A phenylalanine displayed on a loop is the most distinctive residue of this site on the dsRNA-binding fold domain of rice Endoribonuclease Dicer homolog 4. An 84-residue minibinder covers that loop and the neighboring strands. All structures and binding effects described here are computed, and none has been tested by experiment.

Target sequence: SVSLLHCYCDNLPRDMFFTPSPVFFYIDGIEGIICRLILPPNAAFRQADGQPCLSKDEAKRDACLKACVKLHKLGALTDFLLPGPGSRKNK

Starting binder: SDAGLSPGERERRAIARSRQNSIDGLRAALVSIRADIKRPGVSVILDEDAIRWLRNSLASIRSFNPRAFDELDAIFRFVMANHN

Structure prediction before any mutation:
Amino acid sequence: SVSLLHCYCDNLPRDMFFTPSPVFFYIDGIEGIICRLILPPNAAFRQADGQPCLSKDEAKRDACLKACVKLHKLGALTDFLLPGPGSRKNK
Amino acid sequence: SDAGLSPGERERRAIARSRQNSIDGLRAALVSIRADIKRPGVSVILDEDAIRWLRNSLASIRSFNPRAFDELDAIFRFVMANHN
Repeated sequence: SVSLLHCYCDNLPRDMFFTPSPVFFYIDGIEGIICRLILPPNAAFRQADGQPCLSKDEAKRDACLKACVKLHKLGALTDFLLPGPGSRKNK
Repeated sequence: SDAGLSPGERERRAIARSRQNSIDGLRAALVSIRADIKRPGVSVILDEDAIRWLRNSLASIRSFNPRAFDELDAIFRFVMANHN
């Protein structure tokens, strides 16, 4: 999911002053660590939060998973997720 | 307005759009981080990659929009004083 999210951002329009890139930061609270993902301003939506996890790595993976699920629901990842069957139908 | 004009004017419009995207991206990140820092009971952690991105984005904006830089630099200073 982390690699897929970076791939999505890399395919967004860019130029000399704007390289679309995700930004990650972490909120450490009593229930665990939450990763907050801020997407580039030209992405399909602006932000995704993961569930509380025991580590930053887990939190980052979860935030990216939630973002990829939302991108898929919005139709932004259909060809990327299921290149064979997904291009014709979703199974 | 400059829409639909010569190649030079089209380039200037594209640059303006790109500069605004850079400002919007940095503002969104800084405002979100500041809001979380202000929440009681949590600690906000920025790793080196996040700090570098914020710093580089801010430096880039300084060169073309000093007013936006002043606004965002104030938030950045708050964030750097209060994370971790």

The binder's first helix runs from target Phe17 across to target Phe25, while its short strand pairs with the target backbone at Tyr26 and Asp28. Every edit is made to the current lead, initially this starting binder.

## Design 1: S22G

S22G removes a first-helix hydroxyl from a residue that hydrogen-bonds to the backbone of target Phe17. Checked in silico, it looks like a downgrade. Glycine loses the bond and only grazes target Phe18, and its flexibility may also loosen the helix.

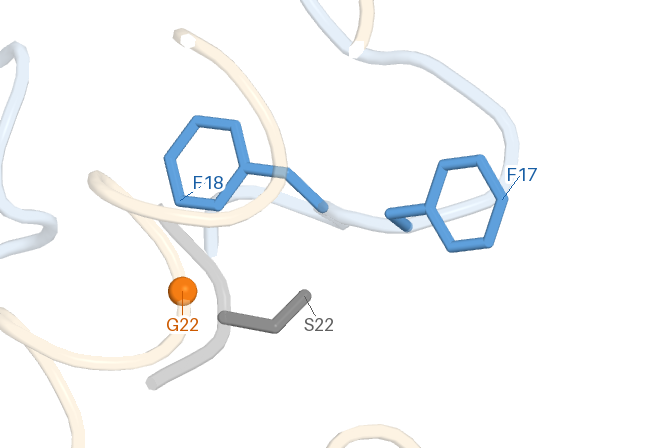
S22G beside target Phe17 and Phe18, with the old side chain in gray, the new residue in orange and target residues in blue. Each close-up shows one of several predicted models, with close polar atoms joined by dashes; the discussion ignores those that don't recur across predictions.

## Design 2: I15Y

I15Y puts an aromatic ring where binder Ile15 rests against target Phe17. The edit is predicted to weaken binding. Tyrosine still meets Phe17, but binder Arg19 and Ser22 lose their contacts with it, suggesting that the larger side chain disturbs the fit around the loop.

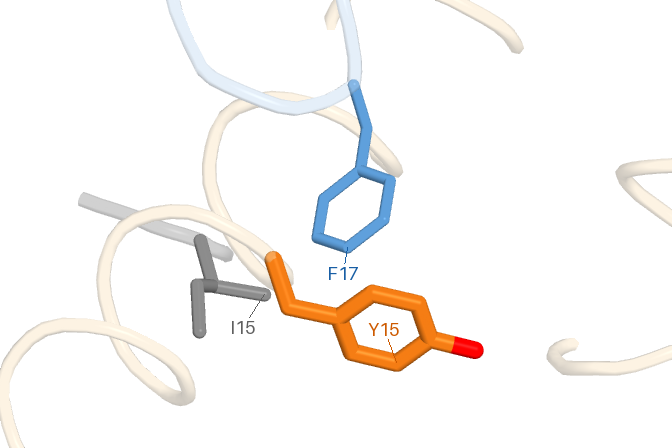
I15Y beside target Phe17.

## Design 3: I33V, R39Q, G41Y

I33V shortens a contact with target Phe25, R39Q removes a positive charge near target Arg36, and G41Y enlarges a loop residue that skims target Asp28 and Gly29. Predicted affinity falls. Valine still reaches Phe25, glutamine has no stable partner and tyrosine remains peripheral. Any relief of charge repulsion is apparently outweighed, though no single edit can be blamed.

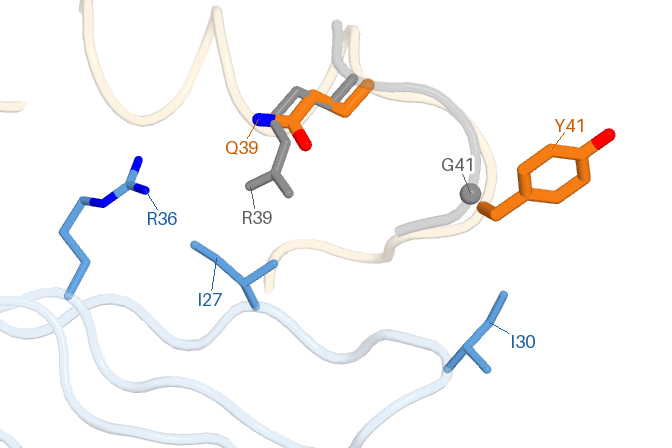
G41Y and R39Q with target Ile27, Ile30 and Arg36.

## Design 4: S18H, I45F

S18H replaces a serine that hydrogen-bonds to target Asp15 and the backbone of Phe17 and Phe18. I45F alters a strand residue paired with target Tyr26 and touching Asp28. In silico, this is a large downgrade. The binder shifts, and histidine makes none of the serine's bonds, while phenylalanine keeps the strand pairing and meets target Lys56. Histidine may be too bulky here, although either edit could drive the shift.

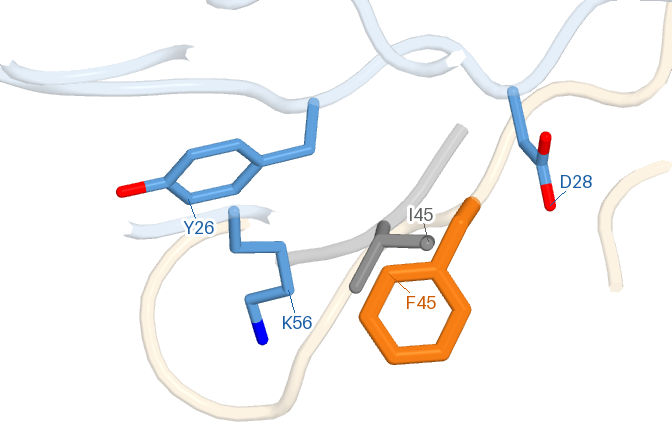
I45F with target Tyr26, Asp28 and Lys56.

## Design 5: I15L, S18D, N21T

I15L, S18D and N21T change the first helix where Ile15 touches target Phe17, Ser18 bonds to the same loop, and Asn21 meets target Phe18 and Pro41. Together they greatly weaken modeled binding. Leucine retains Phe17, and threonine lies against target Pro41 and Asn42. Aspartate trades the serine's hydrogen bonds for a negative charge beside target Asp15, a plausible but unisolated cause.

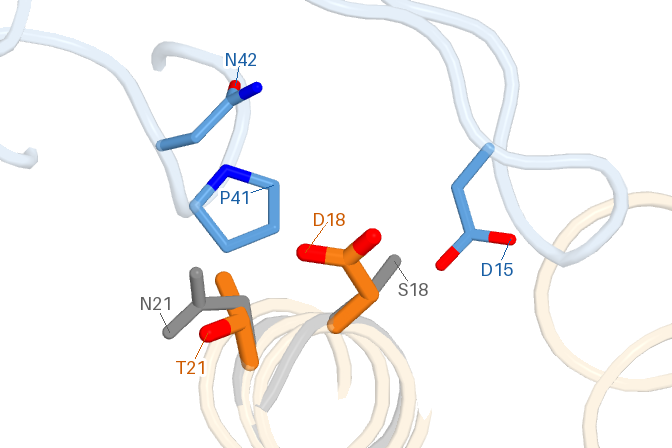
S18D and N21T with target Asp15, Pro41 and Asn42, the old binder overlaid on the new pose.

## Design 6: A35R, D36L

A35R changes a first-helix residue with no lasting contact. D36L replaces its neighbor, which touches target Phe25 and Ile27 and forms a salt bridge with target Arg36. Affinity is expected to drop. Leucine contacts Ile27 and Arg36 but cannot pair charges, and the new arginine sits near that same positive residue, so the electrostatics probably worsen.

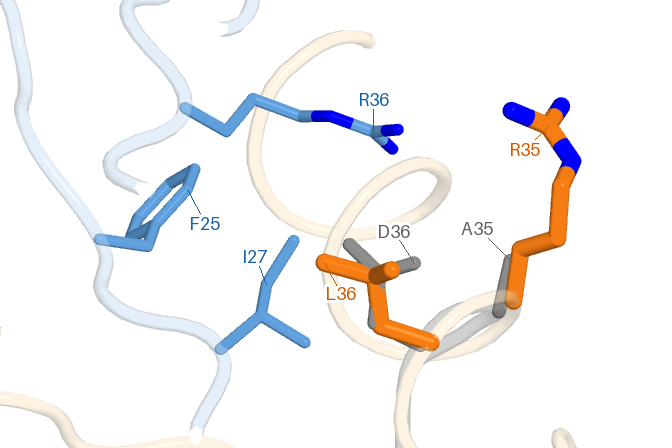
D36L and A35R with target Phe25, Ile27 and Arg36.

## Design 7: S22A, I37L, R77E

S22A replaces the serine bonded to target Phe17, while I37L and R77E alter helical residues without stable target contacts. The computed result is a large downgrade. Alanine loses the bond and merely brushes target Phe17 and Pro41, and the other two stay uninvolved. The contacts do not readily explain so large a loss.

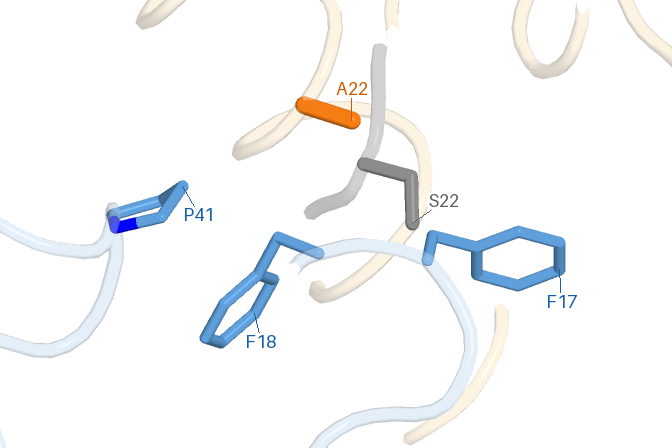
S22A with target Phe17, Phe18 and Pro41.

## Design 8: S22A, S43T

S22A again replaces the serine bonded to target Phe17, now with S43T at a strand position paired with target Asp28. The pair weakens predicted binding. Threonine preserves the pairing, as is reasonable for a bond between backbones. The missing hydroxyl at binder position 22 may contribute, as may a lost contact between binder Arg19 and target Phe17.

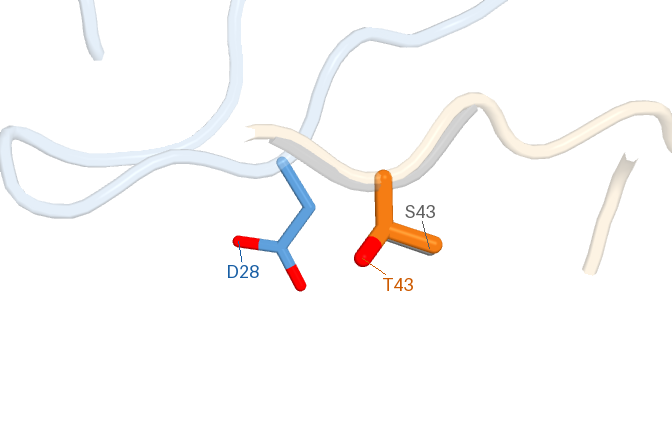
S43T beside target Asp28.

## Design 9: I33F

I33F enlarges a first-helix residue lying against target Phe25. Modeled affinity falls sharply. The new ring touches target Phe25 and Arg36, but the binder moves and gives up contacts with target Phe17 and Phe18. The space probably cannot hold a ring without displacing the helix.

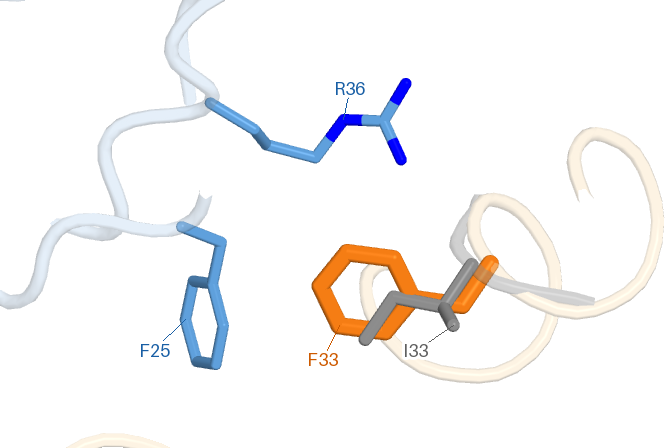
I33F with target Phe25 and Arg36, the old binder overlaid on the new pose.

## Design 10: S32V

S32V makes a small polar residue beside target Phe25 hydrophobic. Checked in silico, it looks like an upgrade. Valine keeps Phe25 and adds target Ile38, and binder Val44 also settles against Phe25. A compact nonpolar group likely suits this greasy strand surface better than a hydroxyl. This design becomes the current lead.

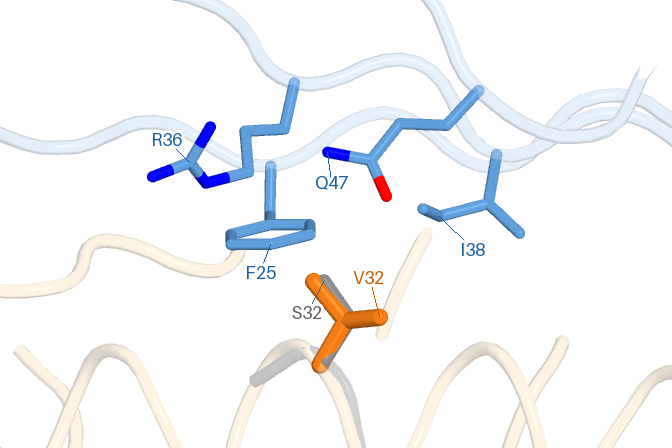
S32V with target Phe25, Arg36, Ile38 and Gln47.

## Design 11: S22A, G25L

S22A replaces the serine bonded to target Phe17, and G25L adds a side chain where the first helix hardly reaches target Pro41. Binding is predicted to weaken. Leucine contacts target Phe18 and Pro41, but this apparently fails to offset the lost bond and the departure of binder Val44 from target Phe25.

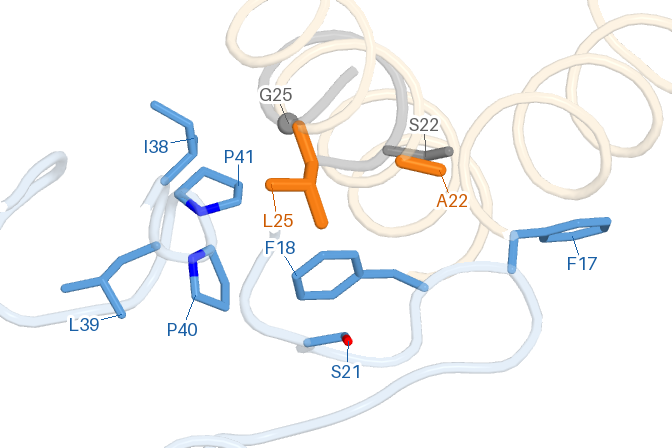
G25L and S22A with target Phe17, Phe18, Ser21 and Ile38 through Pro41.

## Design 12: R19K, N21Y, D36Q

R19K changes a neighbor of target Phe17. N21Y replaces an asparagine touching target Phe18 and Pro41 and bonded to Asn90, and D36Q neutralizes the salt-bridge partner of target Arg36. Predicted affinity improves slightly. Lysine retains Phe17, tyrosine spans target Phe18, Pro41 and Asn42, and glutamine holds target Phe25 and Ile27 without the bridge. The ring's broader coverage may help, but its share is unknown. All three edits enter the current lead.

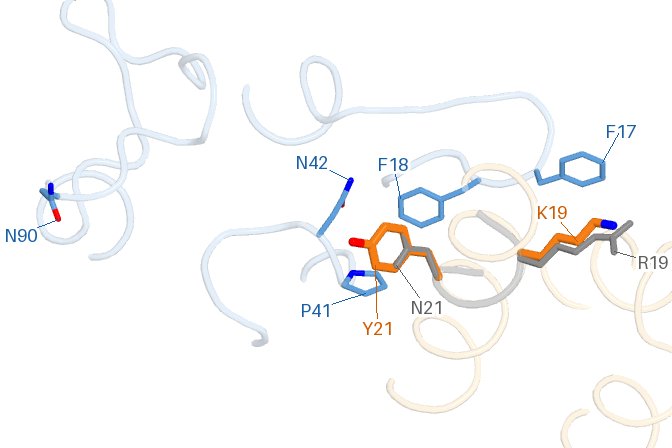
N21Y and R19K with target Phe17, Phe18, Pro41, Asn42 and Asn90.

## Design 13: S57K, S60T

S57K and S60T replace second-helix serines that make no consistent target contact. In silico, they look like a slight upgrade. Lysine hydrogen-bonds to the backbone of target Thr19, threonine meets target Phe17, and binder Trp53 gains bonds to target Ser21 and the Pro22 backbone. The larger side chains seem to engage this helix more fully, and both are carried forward.

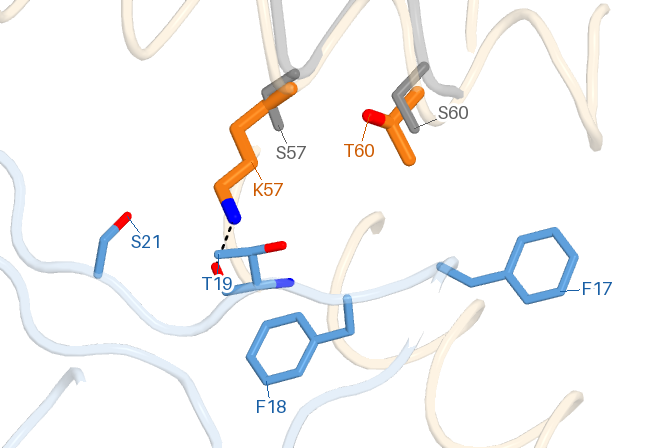
S57K and S60T with target Phe17, Phe18, Thr19 and Ser21.

## Design 14: Y21R

Y21R replaces the ring covering target Phe18, Pro41 and Asn42. It leaves modeled binding essentially unchanged and is not kept. Arginine retains Phe18 and Pro41, forms a salt bridge with target Asp15 and bonds to the backbone of target Asn90 and Lys91. These gains may be offset as binder Ser18 loses its bond to Asp15 and binder Thr60 leaves target Phe17.

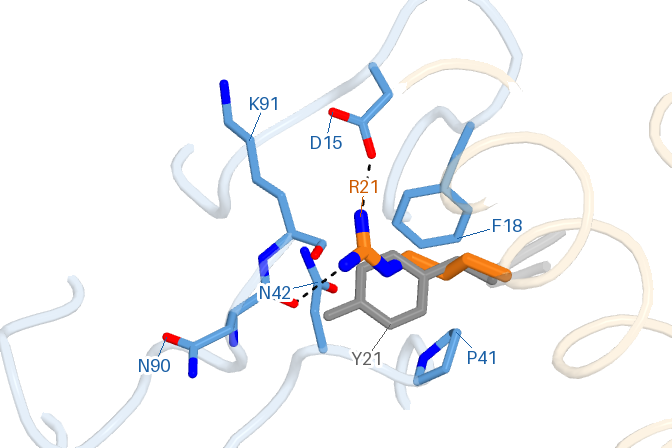
Y21R with target Asp15, Phe18, Pro41, Asn42, Asn90 and Lys91.

## Design 15: Y21N, S22A

Y21N restores asparagine beside target Phe18, Pro41 and Asn42, while S22A replaces the serine bonded to target Phe17. Expected affinity stays about the same, and the current lead stands. Asparagine keeps Phe18 and Pro41. Alanine loses the bond, but binder Ser18 picks up one to the Phe17 backbone, which may explain why alanine is tolerated here.

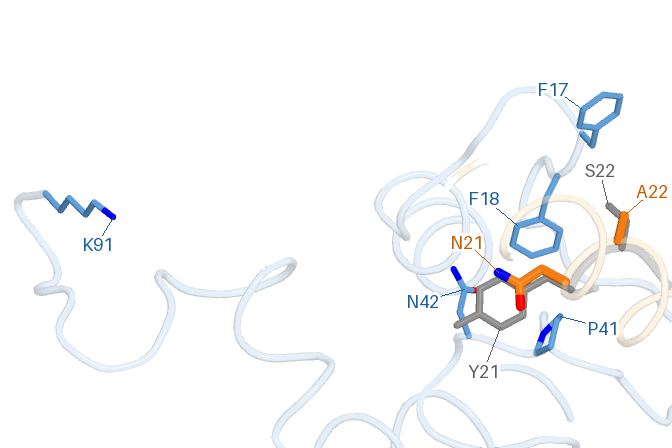
Y21N and S22A with target Phe17, Phe18, Pro41, Asn42 and Lys91.

## Design 16: K19Q

K19Q removes the charge from a side chain lying along target Phe17. Computationally it looks like a wash, so lysine stays. Glutamine makes the same contact, suggesting that the ring needs the side chain's carbon stem more than its charged tip.

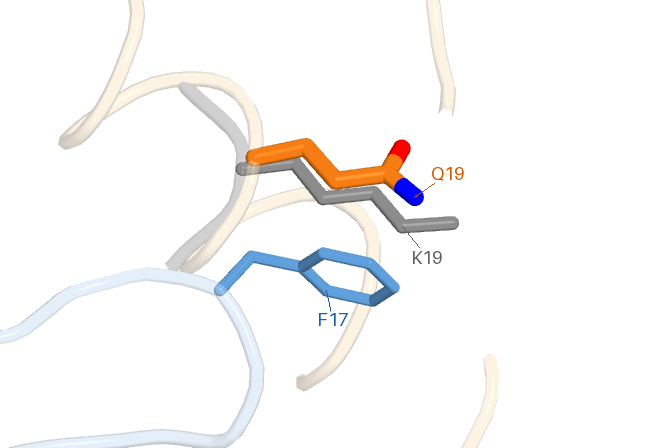
K19Q beside target Phe17.

## Design 17: V32M, Q36F, V42M

V32M, Q36F and V42M enlarge residues that together cover target Phe25, Ile27 and Ile38. They weaken predicted binding. Binder Met32 and Phe36 both reach target Arg36, and Met32 adds target Gln47. However, binder Met42 nearly leaves Ile27, and binder Trp53 loses target Pro22. The combined bulk may disturb how the binder sits on the strands.

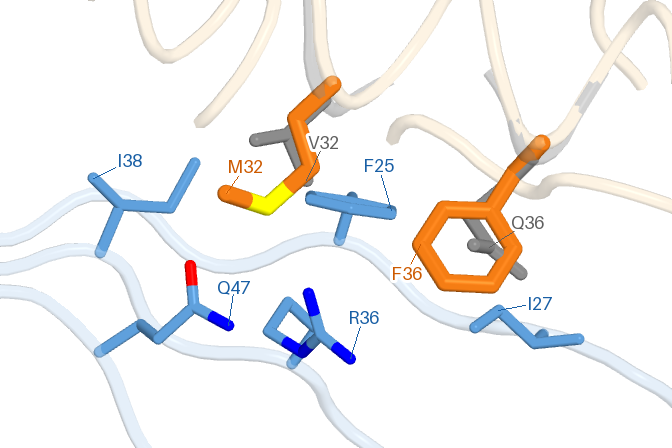
V32M and Q36F with target Phe25, Ile27, Arg36, Ile38 and Gln47.

## Design 18: K57N

K57N shortens the residue bonded to the backbone of target Thr19. Computed affinity declines. Asparagine finds no stable partner, and binder Trp53 loses its bonds to target Ser21 and Pro22. Like the original serine, asparagine is probably too short to span the gap.

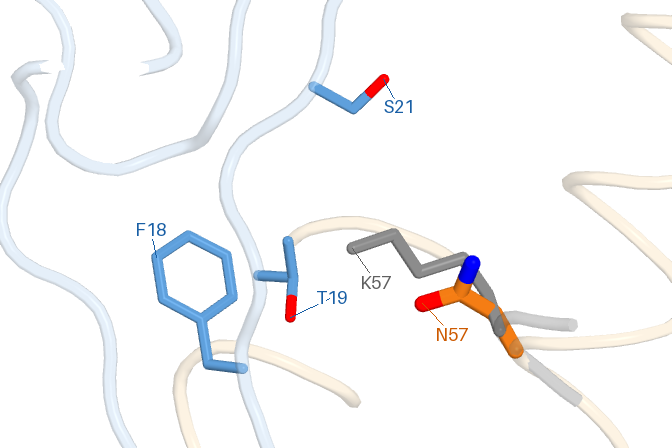
K57N with target Phe18, Thr19 and Ser21.

## Design 19: Y21M, G25Y, V42Y

Y21M replaces the ring over target Phe18, Pro41 and Asn42, G25Y fills a position only faintly touching target Pro41 and Arg46, and V42Y enlarges a contact with target Ile27. Predicted binding is about unchanged, and the edits are not kept. Binder Tyr25 nestles among target Phe18, Ser21 and Ile38 through Pro41, bonding to the backbone of Ser21 and Ile38. Binder Tyr42 keeps Ile27, while methionine retains only Phe18, so gains and losses may cancel.

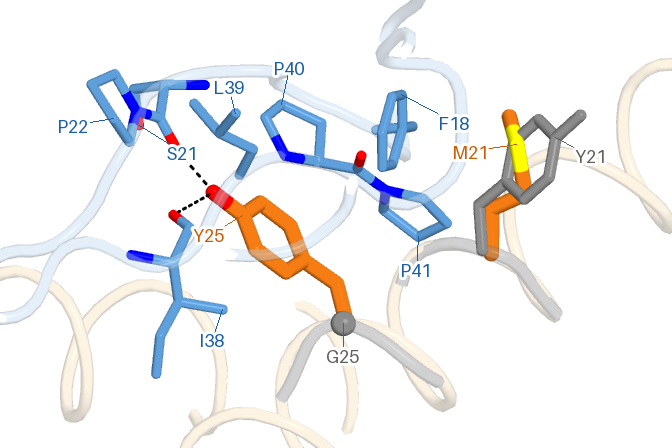
G25Y and Y21M with target Phe18, Ser21, Pro22 and Ile38 through Pro41.

## The final design

Design 13 is the best overall, carrying R19K, N21Y, S32V, D36Q, S57K and S60T. It is predicted to bind far better than the starting binder, and its interface is modeled with confidence.

Final binder: SDAGLSPGERERRAIARSKQYSIDGLRAALVVIRAQIKRPGVSVILDEDAIRWLRNKLATIRSFNPRAFDELDAIFRFVMANHN

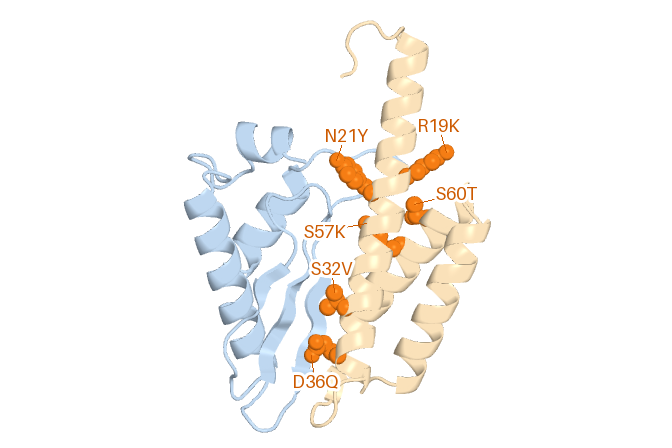
The final complex, with the target in pale blue, the binder in pale orange and side chains that differ from the start as orange spheres.

## What the target wants

At the target loop, the predictions favor surrounding Phe17 with nonpolar surface from binder Ile15, Lys19, Thr60 and Phe64, with glutamine serving equally at position 19. Small hydrogen-bonding residues suit binder positions 18 and 22, although one design tolerates alanine at 22. Binder position 21 is permissive, covering target Phe18 and Pro41 with tyrosine, arginine or asparagine.

Over target Phe25, Ile27 and Ile38, the models favor compact hydrophobic residues such as binder Val32, Ile33 and Val42, alongside Gln36. Binder positions 43 and 45 supply backbone pairing. On the second helix, a long hydrogen-bond donor at position 57 reaches target Thr19 and appears to support the bonds made by binder Trp53.

The predictions disfavor aromatic rings at binder positions 15 and 33, glycine at 22 and a short side chain at 57. With less certainty, because the edits come in groups, they also disfavor bulk or negative charge at 18, added positive charge near target Arg36, and enlarging binder positions 32, 36 and 42 together. Extra contacts alone do not reliably improve predicted binding, particularly when they displace existing ones.